The target is ADP-ribose pyrophosphatase YjhB, a NUDIX family protein from Actinomycetes.

Target sequence: MNGSGDGWVRCALGHRHWGLYGAAGLLVRHRDPDSGSEWVLLQHRADWSHHGGTWGVPGGARDSGETAREAALREGAEESDLDLDMLREADTFVDDHGGWSYTTVVLRSPAAPPVAVRGMESTELRWVRTDRLGELDLHPGFAGTWPRVRELGA

Starting minibinder sequence: GFEAFKRLARMFYRFTRALGDALADLENEGVDVDELERAFYKVYDQLEKVQEAADDEKLAEEEGPRLVAELRKLREEYKAAFFEAKARQ

Modelled complex:
Amino acid sequence: MNGSGDGWVRCALGHRHWGLYGAAGLLVRHRDPDSGSEWVLLQHRADWSHHGGTWGVPGGARDSGETAREAALREGAEESDLDLDMLREADTFVDDHGGWSYTTVVLRSPAAPPVAVRGMESTELRWVRTDRLGELDLHPGFAGTWPRVRELGA
Amino acid sequence: GFEAFKRLARMFYRFTRALGDALADLENEGVDVDELERAFYKVYDQLEKVQEAADDEKLAEEEGPRLVAELRKLREEYKAAFFEAKARQ
């Protein structure tokens, strides 16, 4: 049985999006207590996808009845072996397109352990120091979102 | 076994959603996605059969390998259509 959120929606700008109930992504942050440096967990997208070879966050369409937090955590668990039980302090940022939205769910991790990929959508998950994001080829969605969300939970 | 089949079916489902996102992104950039969309629905429709087998151990045993083989074939056809559409960009 395919997901209850599967389907196309056209937003107010005329663009098509996959996900009847919008989509959500998981942005996990870590602050190193010793140095004070900030890190984010990013995935390297598979080469065949649109914007393949770029770095972004795991995410996807919400199913019916899921909150954005539930969808983001489900996507993170399906894409990786990240220990979700240690994540805390939720914030959200909604990118509302008019009739369809993408919600970035921001959680904090007390540690930055190596994280393995579970799915076929990405080739690697990596903790990236936020002051070095400019060294990476970032997914346009994440590149646009990061300046808006980096102040959350500060 | 059946648990391994269910994990494989879930993995293919997640993969198919990424194909939908990729198609939408190309269309939003002005690319003609008619052929790509037809290929997408072939993948999506086959995935429904694989997911049905993931809920039925007997069906998974009898039909699972054949259903997955066809899904893999359709997925490669989608990938070819995607790169062809992207090349026209």
């Amino acid at each position: 049985m395919n997901g209850s959120g599967d389907g196309w929606v056209r937003c107010a700008l005329g663009h098509r999006h996959w996900g009847l109930y919008g989509a959500a992504g998981l942005l996990v942050r870590h602050r190193d207590p010793d140095s004070g440096s900030e890190w984010v967990l990013l995935q390297h997208r598979a080469d065949w996808s649109h914007h393949g070879g770029t770095w972004g966050v795991p995410g996807g369409a919400r199913d019916s009845g899921e909150t954005a937090r539930e969808a983001a955590l489900r996507e993170g668990a399906e894409e990786s072996d990240l220990d979700l039980d240690m994540l805390r302090e939720a914030d959200t940022f909604v990118d509302d397109h008019g009739g369809w939205s993408y919600t970035t769910v921001v959680l904090r991790s007390p540690a930055a352990p190596p994280v393995a990929v579970r799915g076929m959508e990405s080739t690697e998950l990596r903790w990236v120091r936020t002051d070095r994001l400019g060294e990476l080829d970032l997914h346009p969605g994440f590149a646009g979102t990061w300046p808006r969300v980096r102040e959350l939970g500060a | 076994g059946f648990e391994a089949f269910k994990r494989l079916a879930r993995m293919f489902y997640r993969f198919t959603r990424a194909l939908g996102d990729a198609l939408a992104d190309l269309e939003n950039e002005g690319v003609d996605v008619d052929e790509l969309e037809r290929a997408f629905y072939k993948v999506y429709d086959q995935l429904e059969k694989v997911q049905e087998a993931a809920d039925d151990e007997k069906l998974a045993e009898e039909e699972g390998p054949r259903l997955v083989a066809e899904l893999r074939k359709l997925r490669e056809e989608y990938k070819a259509a995607f790169f062809e559409a992207k090349a026209r960009q």

All structures and binding outcomes here are computed predictions, not measurements.

## Mutant 1

True or false: F40→I is predicted to favor binding over the starting design.

False; it disfavors binding in the prediction, so the starting design remains the current lead. F40, on binder helix 2, rests against target W8 and W18, while isoleucine finds no lasting contact. The smaller, branched side chain probably cannot reach these rings.

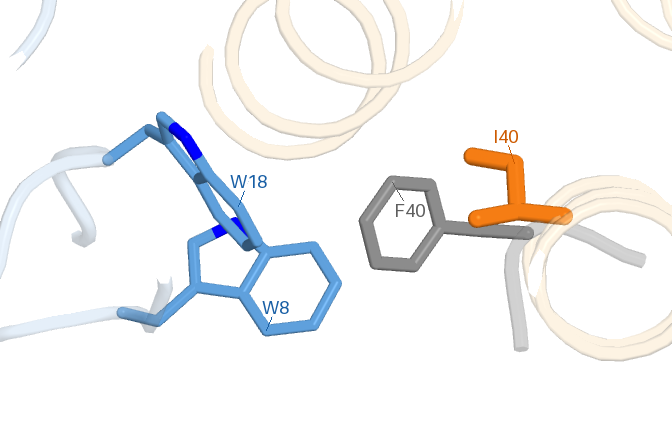
F40→I, with the old side chain in gray, the new one in orange, and target W8 and W18 in blue. Dashes in these pictures mark polar contacts in a single prediction; a bond that most other predictions lack is treated as absent in the text.

## Mutant 2

Suppose G20→A is introduced. What happens to predicted binding?

It increases greatly, and this mutant becomes the current lead. Glycine, on binder helix 1, only grazes target W8 and W18, whereas alanine nestles against both. The added methyl group likely fills a hydrophobic gap, and may also steady the helix.

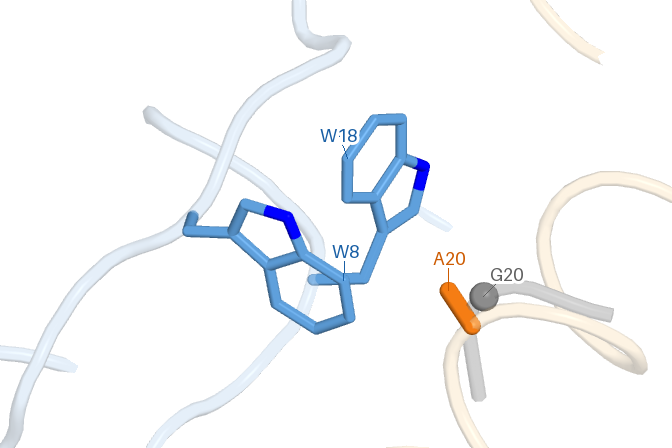
G20→A beside target W8 and W18.

## Mutant 3

Does D25→G make the binder less effective in the prediction?

No, about equally effective, and the current lead stands. On binder helix 1, D25 leans on target H50 and hydrogen-bonds to target H51. Glycine merely brushes H50, which suggests that the aspartate's contacts are dispensable.

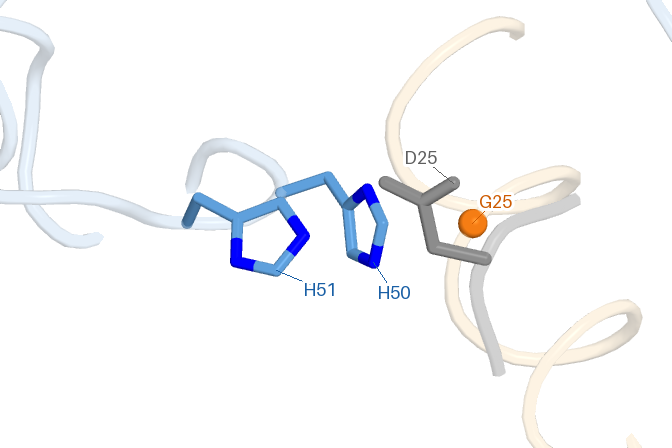
D25→G beside target H50 and H51.

## Mutant 4

For predicted binding, is R17→E + E27→R + E29→K an improvement or a regression?

A large regression, so it is dropped. In the current lead, these helix 1 residues meet the target at G60, through salt bridges to R10 and R16, and through a hydrogen bond to H50, respectively. The mutant cannot be placed reliably on the target, so its contacts are unknown. The charge reversals plausibly create repulsion, but none can be singled out.

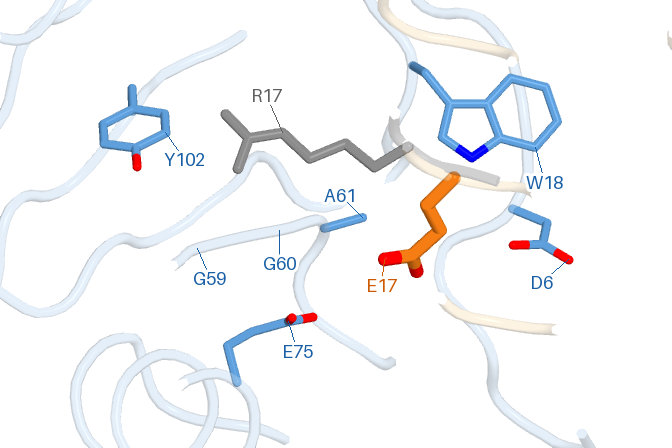
R17→E with nearby target residues, including D6, W18, G60 and E75.

## Mutant 5

True or false: Y13→R + Q51→K is expected to favor binding over the current lead.

False; predicted binding hardly changes, and neither mutation is kept. Binder Y13 hydrogen-bonds to target G3 and D6, and binder Q51 to the backbone of target M1. Both replacements form salt bridges with target D6, and R13 adds one with target D63 but approaches the positive target R74. Gains and losses may cancel.

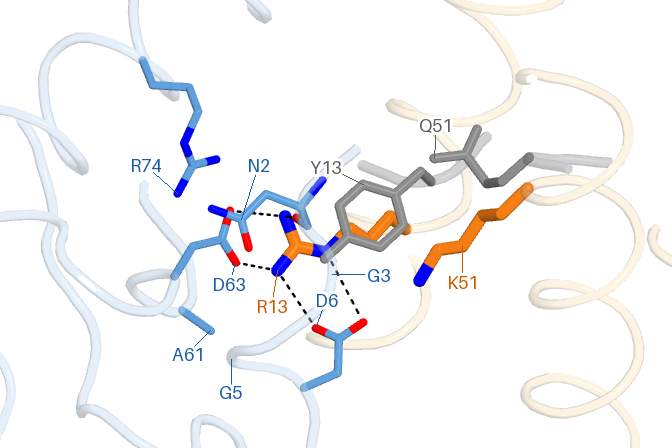
Y13→R + Q51→K with nearby target residues, including N2, G3, D6, D63 and R74.

## Mutant 6

What happens to predicted binding with L19→F + D55→E?

It stays put, as does the current lead. Leucine and phenylalanine at binder position 19 both lie against target W48, so the larger ring seems to add little. On binder helix 2, D55 scarcely reaches target M1, and E55 holds no contact.

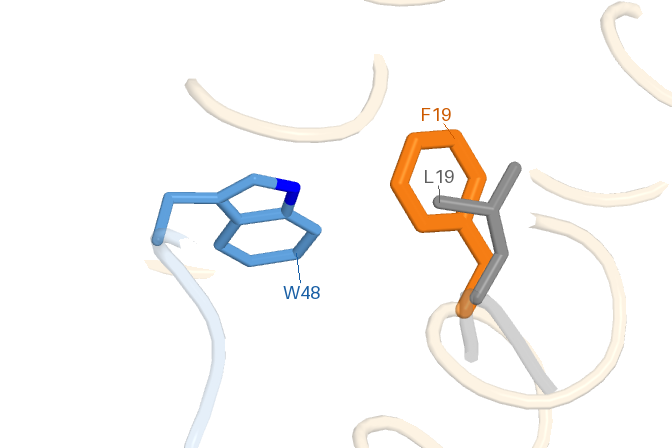
L19→F beside target W48.

## Mutant 7

Is Y13→L + A18→N expected to make the binder less effective?

No, more effective in the prediction, and this becomes the current lead. On binder helix 1, L13 stays against target N2 and G3 without the tyrosine's hydrogen bonds. N18 hydrogen-bonds to target E121, where alanine had no stable contact. Binder R17 also gains a salt bridge to target D6, formerly a partner of the tyrosine. Either mutation could account for the gain.

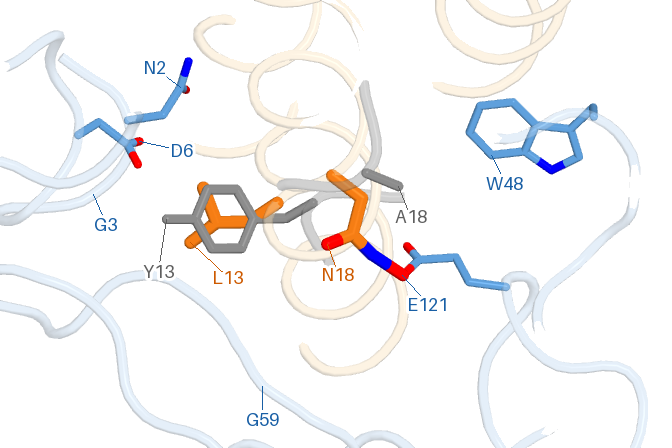
Y13→L + A18→N with target N2, G3, D6, W48, G59 and E121.

## Mutant 8

Is L23→V a predicted improvement or a regression over the current lead?

Neither; it performs on par and is not adopted here. Both side chains touch target W8 from binder helix 1, so a smaller hydrophobic residue appears sufficient.

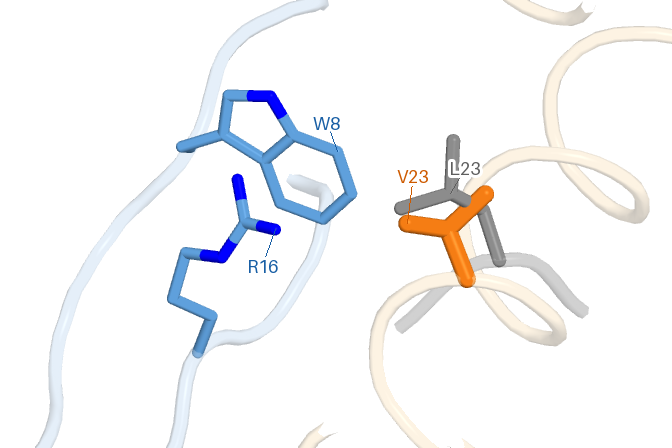
L23→V beside target W8 and R16.

## Mutant 9

True or false: E27→Q + Q51→P favors binding in the prediction.

False; predicted binding is far weaker, and the pair is discarded. Binder E27 forms salt bridges with target R10 and R16, while neutral glutamine offers only a hydrogen bond and packing with R16. Binder position 51 has little target contact either way, but proline may distort helix 2. Lost charge pairing, a disturbed backbone or both could be responsible.

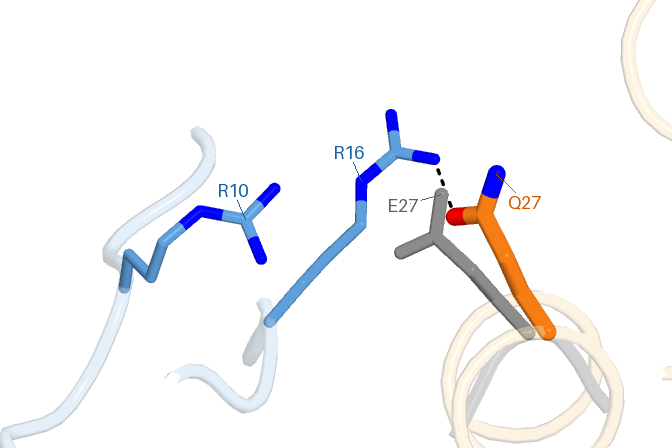
E27→Q beside target R10 and R16.

## Mutant 10

If M11→E + L19→V + Y41→I is introduced, what happens to predicted binding?

It decreases sharply, and the current lead stays. Like methionine, binder E11 lies against target G119 and M120. It adds a hydrogen bond to the M120 backbone, but partly burying a charge may be costly. Binder V19 still meets target W48, while I41 loses the tyrosine's hydrogen bond to target W8. Their separate shares of the loss are unknown.

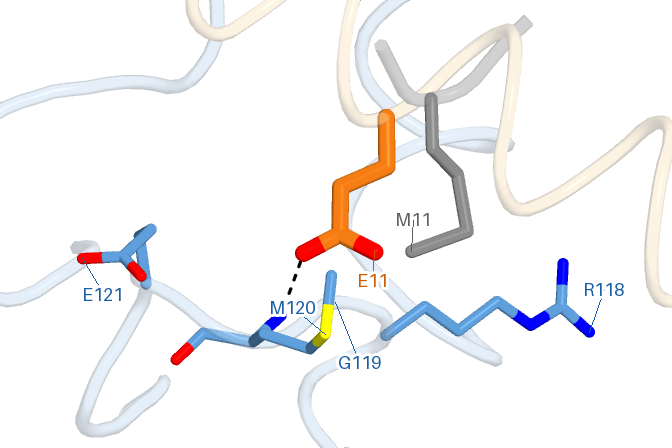
M11→E beside target R118, G119, M120 and E121.

## Mutant 11

Does F82→R render the binder less effective in the prediction?

Yes, less effective, so it is not kept. F82, on binder helix 3, sits against target S49 and H50, whereas arginine only skims target W48 and H50. Binder L19 also loses touch with W48. A flexible, charged side chain seems a poor substitute for the ring at this target loop.

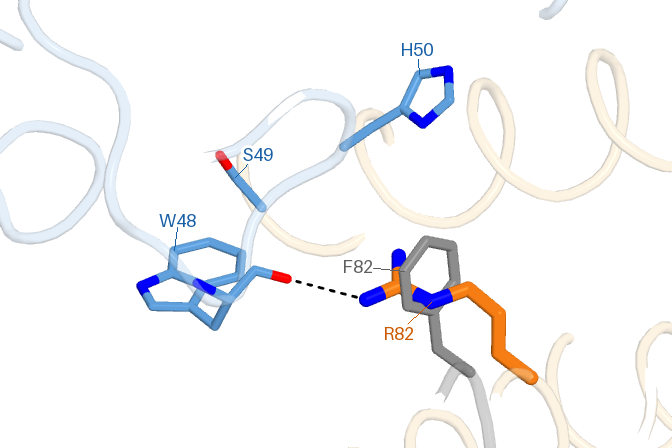
F82→R beside target W48, S49 and H50.

## Mutant 12

In terms of computed binding, is R10→Y + D25→T an improvement or a regression?

A regression, leaving the current lead in place. Binder R10 forms salt bridges with target D63 and E78; tyrosine hydrogen-bonds to E78 but cannot pair charges. Binder T25 keeps the contact with target H50 and adds a hydrogen bond to H51. Since position 25 tolerates glycine, the lost positive charge is the likelier cause, though it is not tested alone.

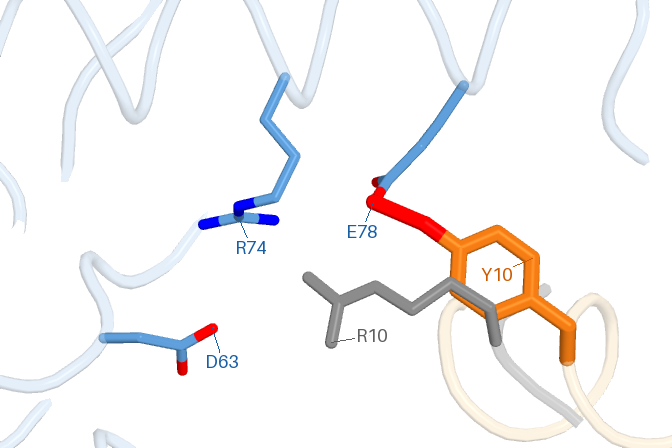
Binder R10→Y beside target D63, R74 and E78.

## Mutant 13

True or false: relative to the current lead, A24→D is predicted to favor binding.

False; it strongly disfavors predicted binding and is dropped. A24, on binder helix 1, fits against target W8 and R16. Aspartate adds a salt bridge to R16 and a hydrogen bond to the target's W18 backbone, while binder L23 loses contact with W8. These contacts do not explain so large a loss. Stripping water from a charge in a tight space may cost more than the new bonds repay.

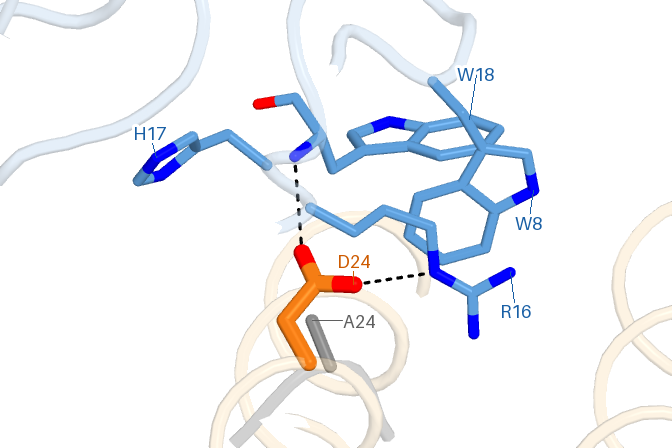
A24→D beside target W8, R16, H17 and W18.

## Mutant 14

What does E48→N do to predicted binding?

It stays about level, and the mutation is set aside. E48, on binder helix 2, hydrogen-bonds through its backbone to target N2, while asparagine has no persistent contact. This link to the target's N-terminal tail apparently matters little.

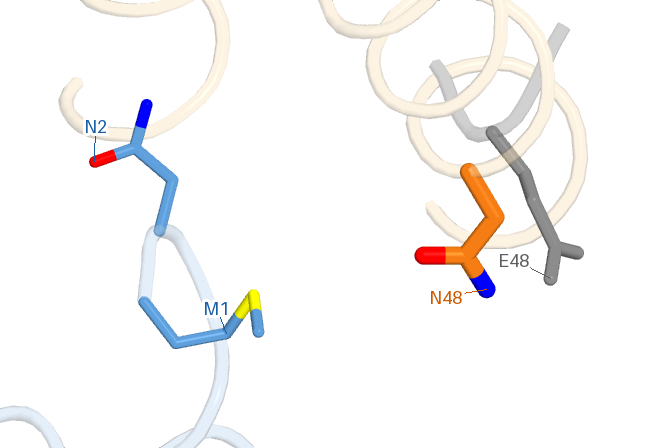
E48→N beside target M1 and N2.

## Mutant 15

Is F12→I + L19→H + L47→V expected to make the binder less effective?

Yes, far less effective in the prediction, so the current lead holds. Binder position 12 has no regular target contact before or after. Binder L19 and L47 rest on target W48 and N2, respectively, and their replacements make only glancing contact. Polar histidine may suit the tryptophan poorly, and the two branched replacements may unsettle the binder's helices.

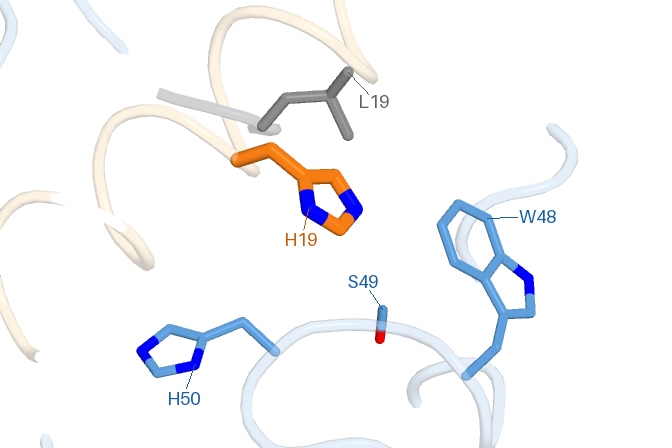
L19→H beside target W48, S49 and H50.

## Mutant 16

For predicted binding, is N18→A + L23→V + D25→G an improvement or a regression?

An improvement, and it becomes the current lead. Back as alanine, binder position 18 trades its hydrogen bond to target E121 for packing against target W48. V23 still meets target W8, and G25 largely lets go of target H50. L23→V and D25→G are each neutral in earlier leads, which hints that A18 helps, although the combination may matter.

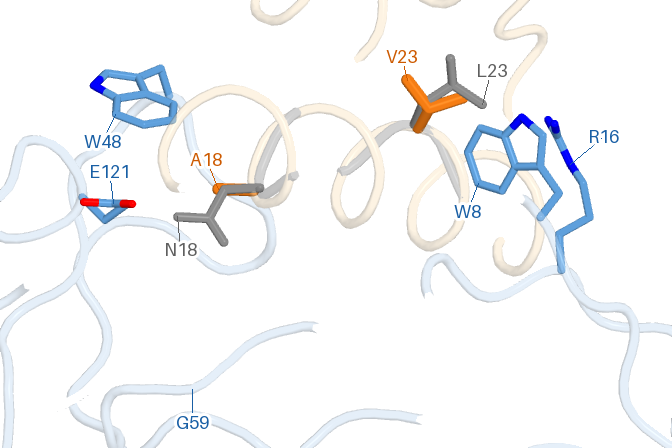
N18→A + L23→V with target W8, R16, W48, G59 and E121.

## Mutant 17

True or false: E29→L + E37→D + K79→F is predicted to favor binding over the current lead.

False; predicted binding falls steeply, and none is kept. Binder L29 loses the glutamate's hydrogen bond and packing with target H50. Binder D37 retains the salt bridge to target R16, and F79, like lysine, lies against target W48. The H50 contact is the clearest loss at the mutated positions, but it is not isolated as the cause.

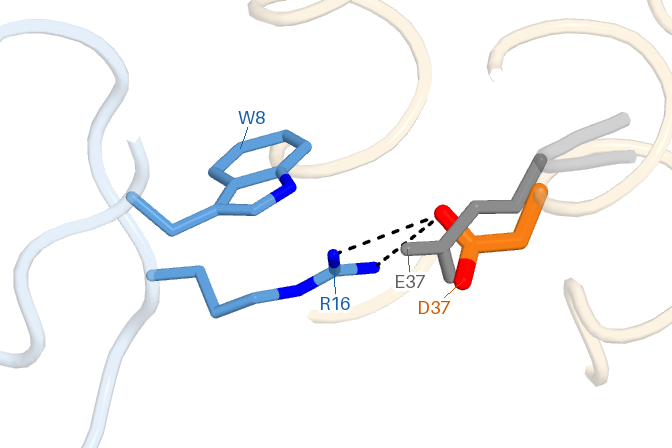
E37→D beside target W8 and R16.

## Mutant 18

Suppose E37→P is introduced. What happens to predicted binding?

It decreases, and the current lead is unchanged. E37, on binder helix 2, forms a salt bridge with target R16 that proline cannot make, and binder A24 loses contact with R16 too. Proline may also strain the helix.

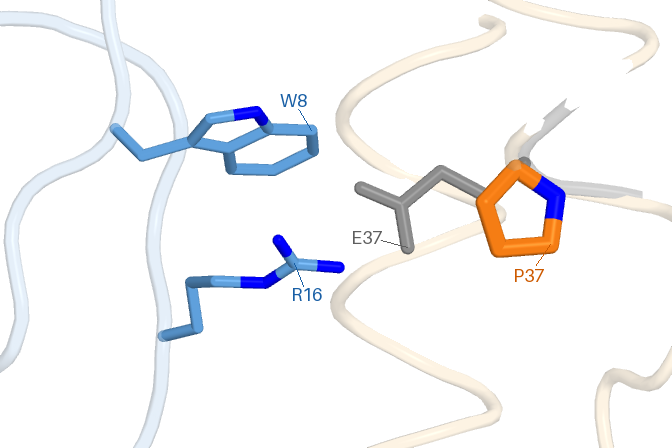
E37→P beside target W8 and R16.

## What does this target want from a binder?

The best design overall is mutant 16, predicted to bind far better than the start. Its net changes are Y13→L + G20→A + L23→V + D25→G.

Final sequence: GFEAFKRLARMFLRFTRALADAVAGLENEGVDVDELERAFYKVYDQLEKVQEAADDEKLAEEEGPRLVAELRKLREEYKAAFFEAKARQ

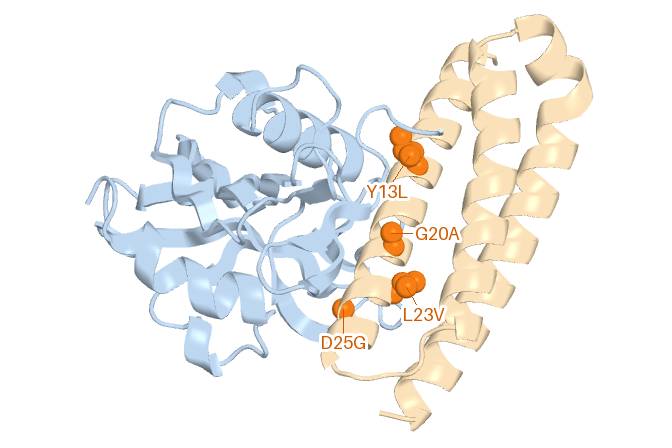
The final complex, with the target in pale blue, the binder in pale orange, and side chains that differ from the start as orange spheres.

The predictions favor close, nonpolar packing around the target's tryptophans. At target W8 and W18, alanine at binder position 20 gives the clearest single gain, phenylalanine beats isoleucine at 40, and leucine or valine serves at 23. Around the target's W48 loop, the best design uses A18, L19 and F82, with phenylalanine also tolerated at 19.

They also favor complementary charges: binder R10, R14 and R17 face acidic target residues, including D6, D63 and E78, while binder E27 and E37 pair with target R16. Binder M11, L13, E29 and Y41 look worth keeping, though the evidence comes only from combined mutations. Binder positions 25 and 48 appear more forgiving.

The predictions disfavor aspartate at binder position 24, arginine at 82, mutants that put proline in helix 2, and those that remove or reverse the paired charges at 10, 27 or 37. They reward side chains that fit their surroundings more reliably than ones that simply add a polar bond.